# Mutating a helical minibinder against a Xanthomonadales lysozyme

The target is a lysozyme from Xanthomonadales, possibly a single domain of it: MVKVEGERLVAYRDTNGTLTIGVGHTGLDVTPGLRITSETSRVLLLRDLAWATNCVSKNVHVALTEPQWIALVSFVFNEGEHAFMTSTLLRLLNAADYASVPTQLLRWTKETINGRLVDNAGLVNRRAAEAVLWNSRAGAELSTPTRALYVGAP

The starting design is a 68-residue minibinder: MARRFRFTRKDAEGLSEPLRALFFEMYDEFELLRRDFEDAPATTPEGRSFRFYARLEESFARNARAAR

Structure prediction before any mutation:
């Protein structure tokens, strides 16, 4: 039996004090002492991914290649809907400034610990991977952002 | 024994460090979902969501290899 890192079935506080459960799930539904089943944890993961894809689809008004789509979904899943919706990245992208997006991604490498803004090596690596995907020429067919891939059950 | 999905953990071989780390992270999440939802019918919300995730992972693997 292989234990998957990052799945926690009892709510905990991450390094910046955010209540977290499941596979990185946060939000108002996570309260101190919350317990969930592994099935609920996986349902939350599916919902968080569906929410991230829907967020990209709803807010990006220009065409994206498949790797660009993947990069943004990864970003929204990791940083959240509010961060994406209010970002300079999104404003520039919706003005068709595709070239600025990698630089904008690389700005999201810090976390707040005890009131200090510090670099997080994991975030640095994730943003770099997203920037590499953004610049990929493979699968470069553009698709319209108004078509949601899937958002889960109604 | 045929694979149901067009990607494996071996697809990370040869990737640059940042892309490889992200691939493993996404693959481990996929494996969590596969254990519970691989056999869920495509007519159910869970089955549809899982197949969407599998499609996203396949697309990531293809694009990650090509980006290298």
């Amino acid at each position: 039996m292989v234990k998957v890192e990052g799945e926690r079935l009892v709510a905990y506080r991450d390094t910046n004090g955010t209540l977290t459960i499941g596979v990185g799930h946060t939000g108002l539904d996570v309260t101190p002492g919350l317990r969930i089943t592994s099935e609920t944890s996986r349902v939350l993961l599916l919902r968080d991914l569906a929410w991230a894809t829907n967020c990209v689809s709803k807010n990006v008004h220009v065409a994206l290649t498949e790797p660009q789509w993947i990069a943004l979904v990864s970003f929204v899943f990791n940083e959240g809907e509010h961060a994406f919706m209010t970002s300079t990245l999104l404003r520039l992208l919706n003005a068709a400034d595709y070239a600025s997006v990698p630089t904008q991604l690389l700005r999201w490498t810090k976390e707040t610990i005890n009131g200090r803004l510090v670099d997080n090596a994991g975030l640095v690596n994730r943003r770099a991977a997203e920037a590499v995907l953004w610049n990929s020429r493979a699968g470069a067919e553009l698709s319209t952002p108004t078509r949601a891939l899937y958002v889960g059950a109604p | 024994m045929a694979r149901r999905f067009r990607f494996t953990r071996k697809d990370a071989e040869g990737l640059s460090e940042p892309l490889r780390a992200l691939f493993f992270e996404m693959y481990d999440e996929f494996e969590l979902l596969r254990r519970d939802f691989e056999d869920a019918p495509a007519t159910t919300p869970e089955g549809r969501s899982f197949r969407f995730y599998a499609r996203l992972e396949e697309s990531f693997a293809r694009n990650a290899r090509a980006a290298r």

The site is mostly helical. On the target, one stretch runs from Arg42 through Leu45, Leu46 and Leu49 to Thr53, another includes Glu66, Pro67 and Ile70, and a third runs from Arg126 to Leu133. The binder meets them with its second and third helices.

All structures and outcomes here are computed, and none has been confirmed by experiment. Each variant is made from, and compared with, the best design so far, called the current lead. Mutations always refer to the binder.

## E29D and L32M

In the binder's second helix, Glu29 rests on target Val23 and Leu45, and Leu32 on target Val4. The predicted outcome of E29D with L32M is a large loss of binding. No reliable complex emerges. Shortening the acid or reshaping the leucine could each disturb the packing, and their effects cannot be separated.

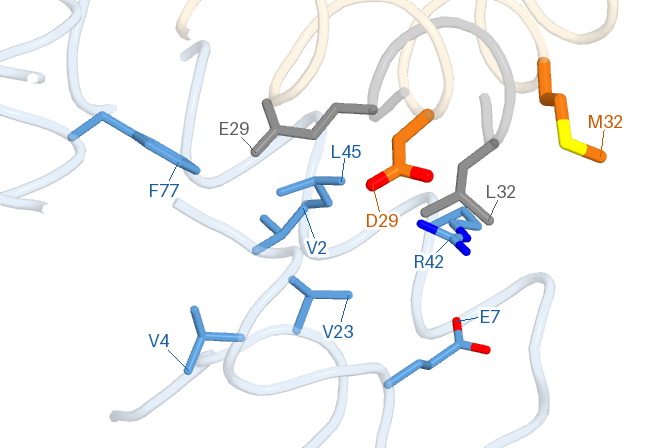
E29D and L32M near target Val4, Val23 and Leu45, with old side chains in gray, new ones in orange and target residues in blue. The close-ups each come from a single predicted structure, whose polar contacts are dashed; the text goes by what most predictions agree on, which may be fewer bonds.

## S49E and N63Y

In the binder's third helix, Ser49 touches target Leu46, while Asn63 hydrogen-bonds to target Glu66 and lies against Pro67. The S49E/N63Y variant is predicted to be a better binder and becomes the current lead.

Glu49 extends to target Ala50. Tyr63 gives up the hydrogen bond but spreads over target Pro67, Leu133, Ser136 and Ala138. Binder Leu56 also gains target Trp69 and Val73, although binder Leu33 and Ala66 lose their packing on target Arg42 and Ala138, respectively. Broader coverage plausibly explains the gain, but neither mutation can be credited alone.

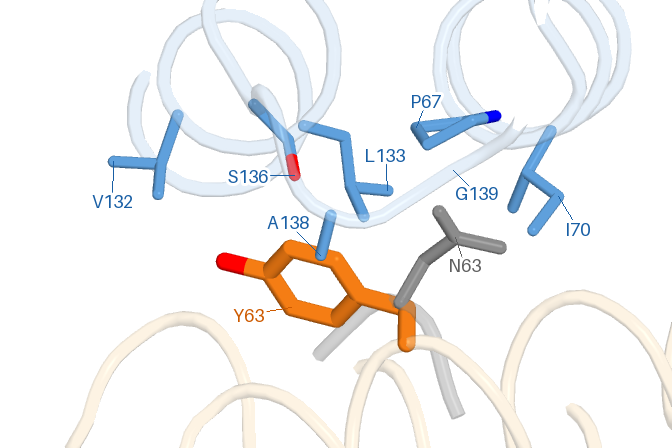
N63Y beside target Pro67, Leu133, Ser136 and Ala138.

## L56M

Binder Leu56, in the third helix, sits against target Trp69, Ile70 and Val73. L56M impairs predicted binding. Methionine keeps Ile70 and Val73 but loses Trp69, and binder Glu29 parts from target Leu45. Branched leucine probably fits this hydrophobic patch better than a flexible, linear chain.

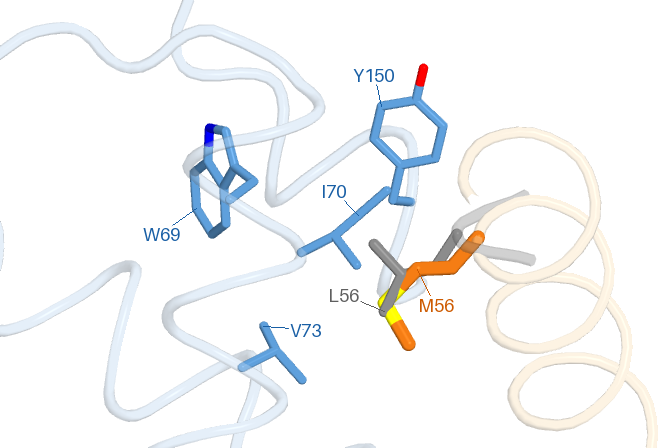
L56M with target Trp69, Ile70 and Val73.

## R62H

Further along that helix, binder Arg62 forms a salt bridge with target Glu66. Set against the current lead, R62H is computed to be about equivalent, and it is not kept. Histidine packs against Glu66 without the salt bridge, suggesting that a polar neighbor can substitute for the charge pair.

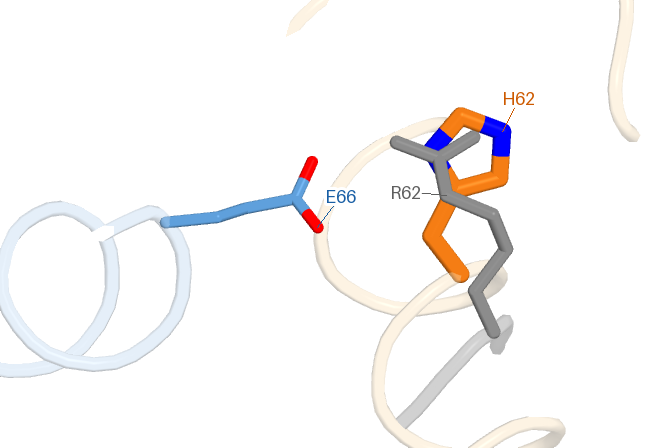
R62H beside target Glu66.

## E17R and F50W

Binder Glu17 lies in a loop with no lasting target contact, and Phe50, in the third helix, only grazes target Leu46. For E17R with F50W, predicted binding falls far below that of the current lead. The binder has no dependable placement, a result that such slight original contacts do not explain.

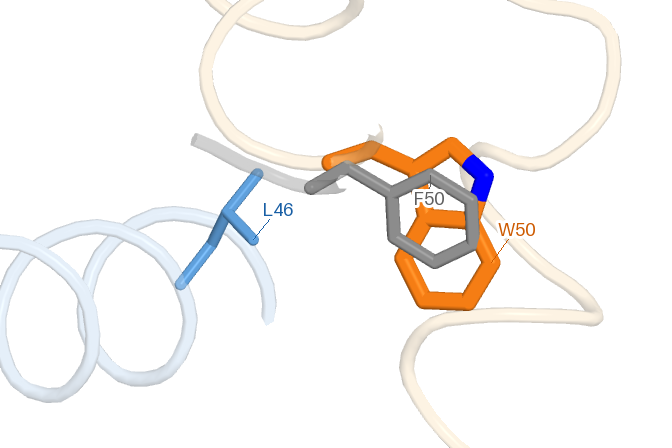
F50W near target Leu46.

## E49Q and Y53F

Binder Glu49 lies on target Leu46 and Ala50, and binder Tyr53, a helical turn away, on target Leu49. E49Q with Y53F seems to diminish predicted affinity greatly.

Gln49 keeps the same partners and Phe53 adds target Leu46 and Ala50. However, binder Leu56 loses target Trp69 and Val73, and binder Glu29 loses target Leu45. Removing the charge or the hydroxyl may shift the helices, so that closer local packing comes at a cost elsewhere.

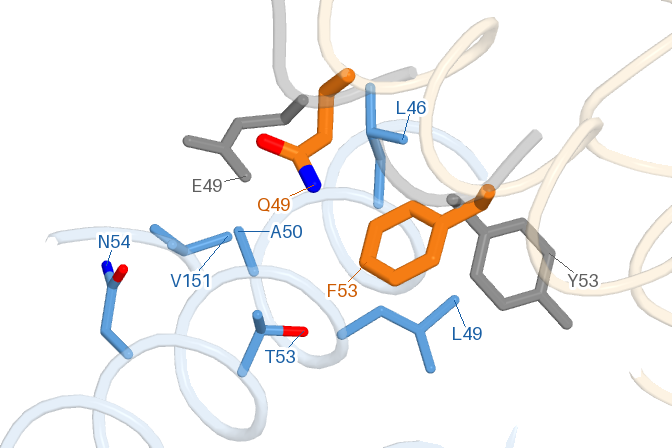
E49Q and Y53F with target Leu46, Leu49 and Ala50.

## R62Y

Binder Arg62, still paired with target Glu66, now becomes tyrosine. The predicted outcome of R62Y is a large loss of binding. Tyr62 makes no steady contact, and binder Leu19, Glu29 and Leu56 lose target Leu133, Leu45 and Val73, respectively. Since histidine is tolerated, the likely problem is the larger ring's failure to stay against Glu66, more than the missing charge.

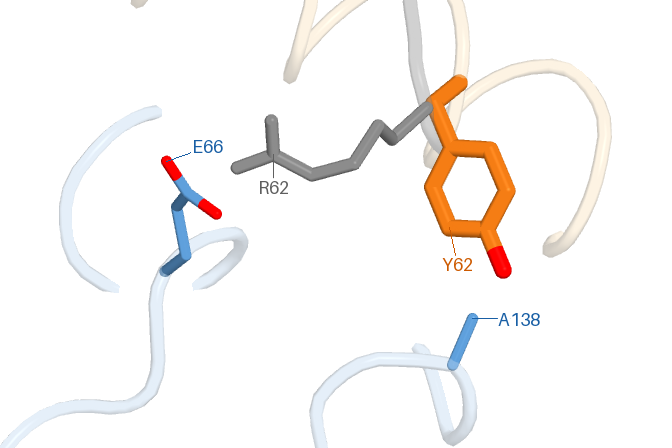
R62Y with target Glu66 and Ala138.

## A66D

Binder Ala66, near the end of the third helix, just brushes target Ala138. The A66D variant is predicted to be a much worse binder than the current lead. Aspartate also only brushes Ala138, while binder Glu29 loses target Leu45. The contacts say little about so large a drop, though aspartate's poor helix propensity may contribute.

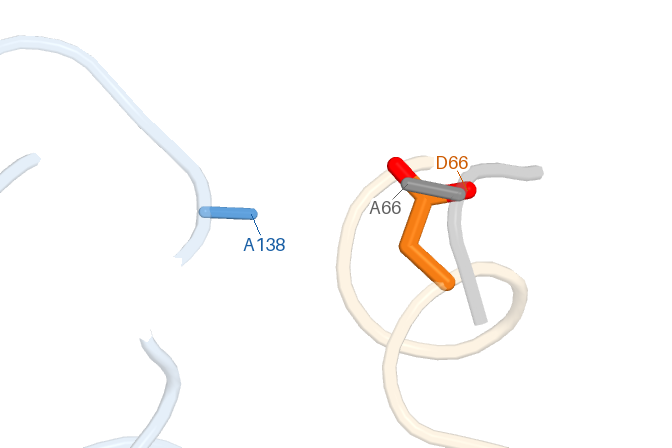
A66D near target Ala138.

## L19H and M26L

In the binder's second helix, Leu19 nestles against target Ala129, Val132 and Leu133, and Met26 touches target Ile70. Together, L19H and M26L severely impair predicted binding, leaving no well-defined complex. A polar ring probably suits the nonpolar patch poorly, but the change at position 26 may share responsibility.

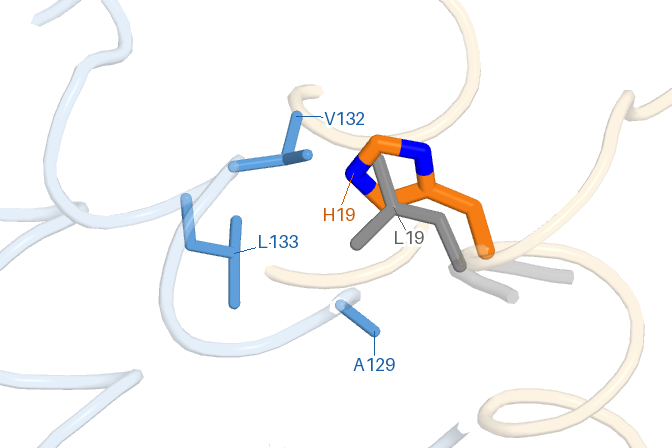
L19H with target Ala129, Val132 and Leu133.

## E25Y

Binder Glu25, in the same helix, touches target Val4 and forms a salt bridge with target Arg126. E25Y is computed to bind far worse than the current lead, and its position on the target becomes uncertain. Tyrosine removes the charge and adds bulk, so this spot probably favors an acid that can reach Arg126.

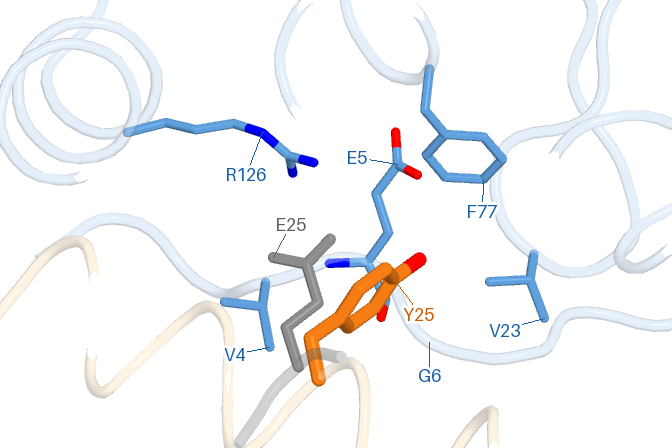
E25Y laid onto the earlier design's pose, near target Val4 and Arg126.

## E17D and L19K

These mutations alter binder Glu17, which has no steady partner, and Leu19, which covers target Ala129, Val132 and Leu133. For E17D with L19K, the prediction is a steep loss of binding, with no convincing docked arrangement. Burying lysine on that hydrophobic surface should be costly, although the loop mutation could also matter.

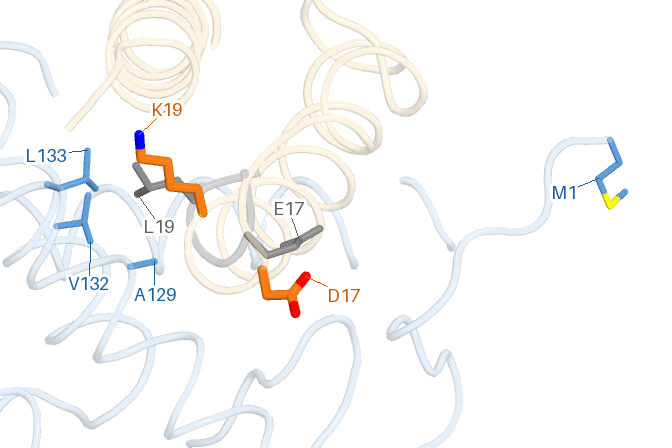
L19K and E17D with target Met1, Ala129, Val132 and Leu133.

## L22V and E49D

Binder Leu22, in the second helix, contacts target Ala129, and binder Glu49 spans target Leu46 and Ala50. L22V with E49D seems to weaken predicted affinity sharply. Val22 retains Ala129, but Asp49 reaches only Leu46. Both replacements are shorter and less favorable in helices, so either could be responsible.

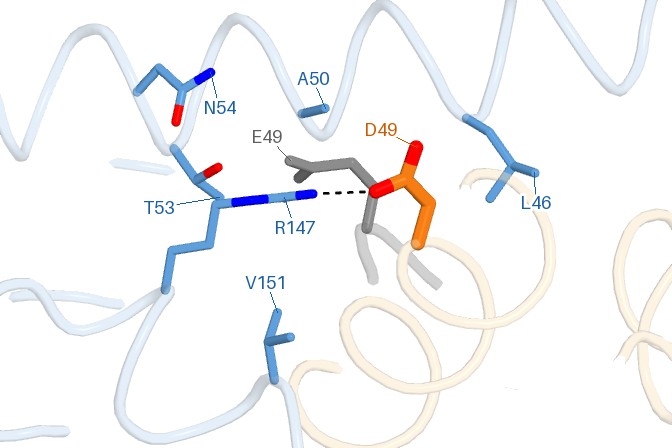
E49D with target Leu46 and Ala50.

## E17V

Here the binder's loop residue Glu17, without a stable target contact, changes alone. The predicted outcome of E17V is a large loss of binding, and no trustworthy pose is found. Contacts offer no explanation, but glutamate may support the loop's shape. This sensitivity also cautions against blaming F50W or L19K for the earlier losses, since both accompanied changes at position 17.

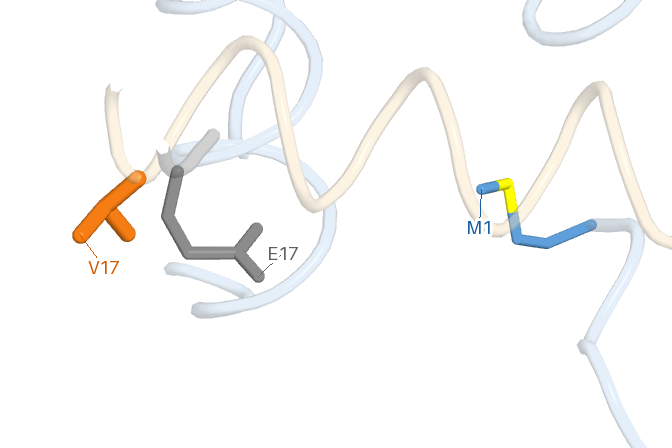
E17V with target Met1.

## F60D

Binder Phe60, in the third helix, lies across target Ile70 and Leu133. The F60D variant is predicted to be a far poorer binder than the current lead, with no settled binding mode. Aspartate presumably removes the ring's hydrophobic cover and puts a charge beside nonpolar side chains.

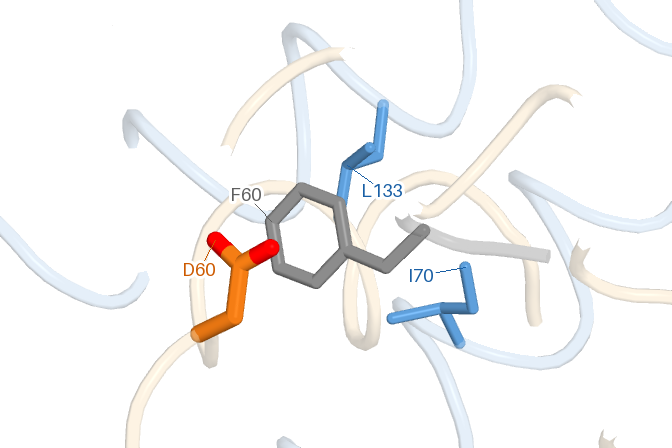
F60D laid onto the earlier design's pose, with target Ile70 and Leu133.

## Y53H

Binder Tyr53, which leans on target Leu49, now changes alone. Y53H improves predicted binding and joins S49E and N63Y in the current lead.

His53 touches target Leu46 as well as Leu49, and binder Phe52 gains target Ala50. A smaller ring that retains polarity may let the helix seat more closely. Reaching Leu46 is unlikely to be the whole reason, since Phe53 also does so in the unfavorable pairing with E49Q.

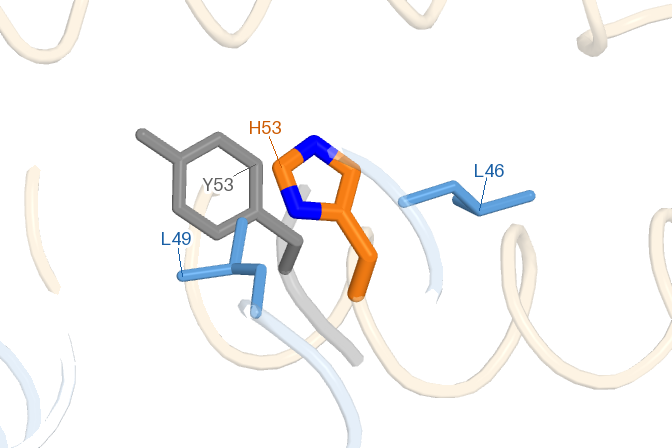
Y53H with target Leu46 and Leu49.

## E29I and R35E

In the binder's second helix, Glu29 now lies against target Leu45 and Phe77, while Arg35 has no persistent partner. For E29I with R35E, the prediction is a gain in binding, and both enter the current lead.

Ile29 keeps the same neighbors, offering them a hydrophobic side chain in place of an acid. Glu35 forms a salt bridge with target Arg42, which faced the like charge of Arg35 in the starting design. Both changes make chemical sense, but their shares are unknown.

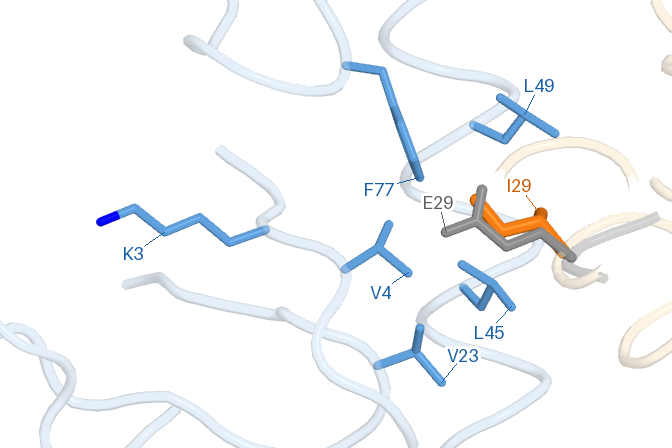
E29I with target Leu45 and Phe77.

## L22N and E25K

Binder Leu22 now contacts target Ser74, Arg126 and Ala129, and binder Glu25 pairs with that same arginine. L22N with E25K is computed to bind far worse than the current lead.

Asn22 keeps only Ala129, and Lys25 puts a positive charge near Arg126. Binder Glu49 and Phe52 also lose target Tyr150 and Leu149, respectively. Reduced packing and charge repulsion probably both contribute, the latter agreeing with the preference for an acid inferred from E25Y.

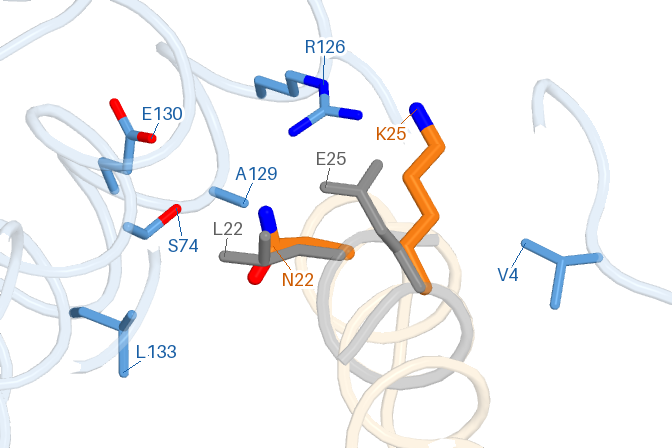
L22N and E25K with target Ser74, Arg126 and Ala129.

## F37E and P45L

Binder Phe37, in the second helix, packs against target Arg42, Val43 and Leu46, whereas Pro45, in the third, has no regular target contact. F37E with P45L seems to reduce predicted affinity drastically, and the complex cannot be modelled with confidence. Glutamate may sacrifice hydrophobic packing despite the nearby arginine, and losing proline could alter the start of the helix.

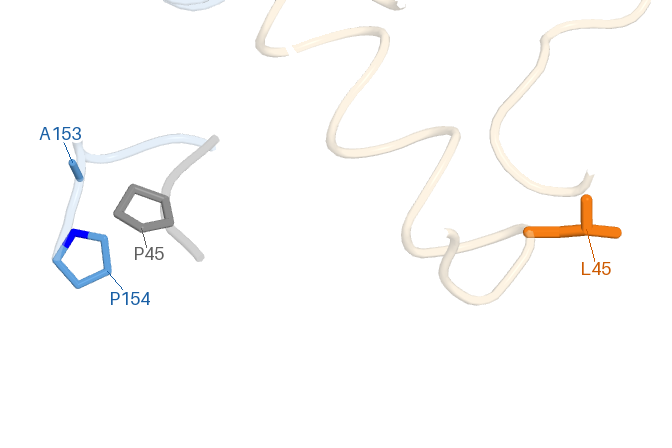
P45L laid onto the earlier design's pose, with target Ala153 and Pro154.

## The final design

The best design carries E29I, R35E, S49E, Y53H and N63Y. It is predicted to bind far better than the start, with a confidently modelled interface in which binder His53 also hydrogen-bonds to the backbone of target Leu46.

Its sequence is: MARRFRFTRKDAEGLSEPLRALFFEMYDIFELLREDFEDAPATTPEGREFRFHARLEESFARYARAAR

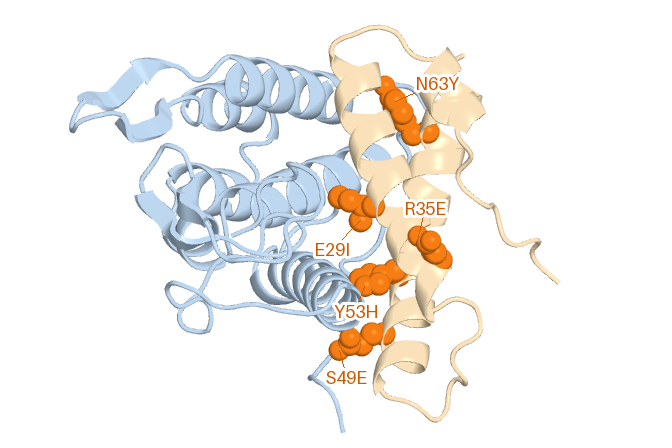
The final complex, with the target in pale blue, the binder in pale orange and side chains that differ from the start as orange spheres.

## What this target wants from a binder

The predictions favor hydrophobic cover from both helices. Single mutations support binder Leu56 against target Trp69, Ile70 and Val73, and binder Phe60 against target Ile70. Paired mutations suggest, less directly, leucines at 19 and 22 around target Ala129, isoleucine at 29 against target Leu45 and Phe77, phenylalanine at 37 over target Val43 and Leu46, and tyrosine at 63 between target Pro67 and Leu133.

Among polar residues, they favor acids facing the target's arginines, with binder Glu25 at Arg126 and binder Glu35 and Asp36 at Arg42. Histidine suits binder position 53, glutamate is the best-supported choice at 49, and arginine or histidine serves at 62, beside target Glu66.

They disfavor charged or polar replacements at binder positions 19, 22, 37 and 60, loss of the acid at 25, tyrosine at 62 and aspartate at 66. Binder Glu17 is also best retained, since even a residue with no steady target contact can matter to predicted binding.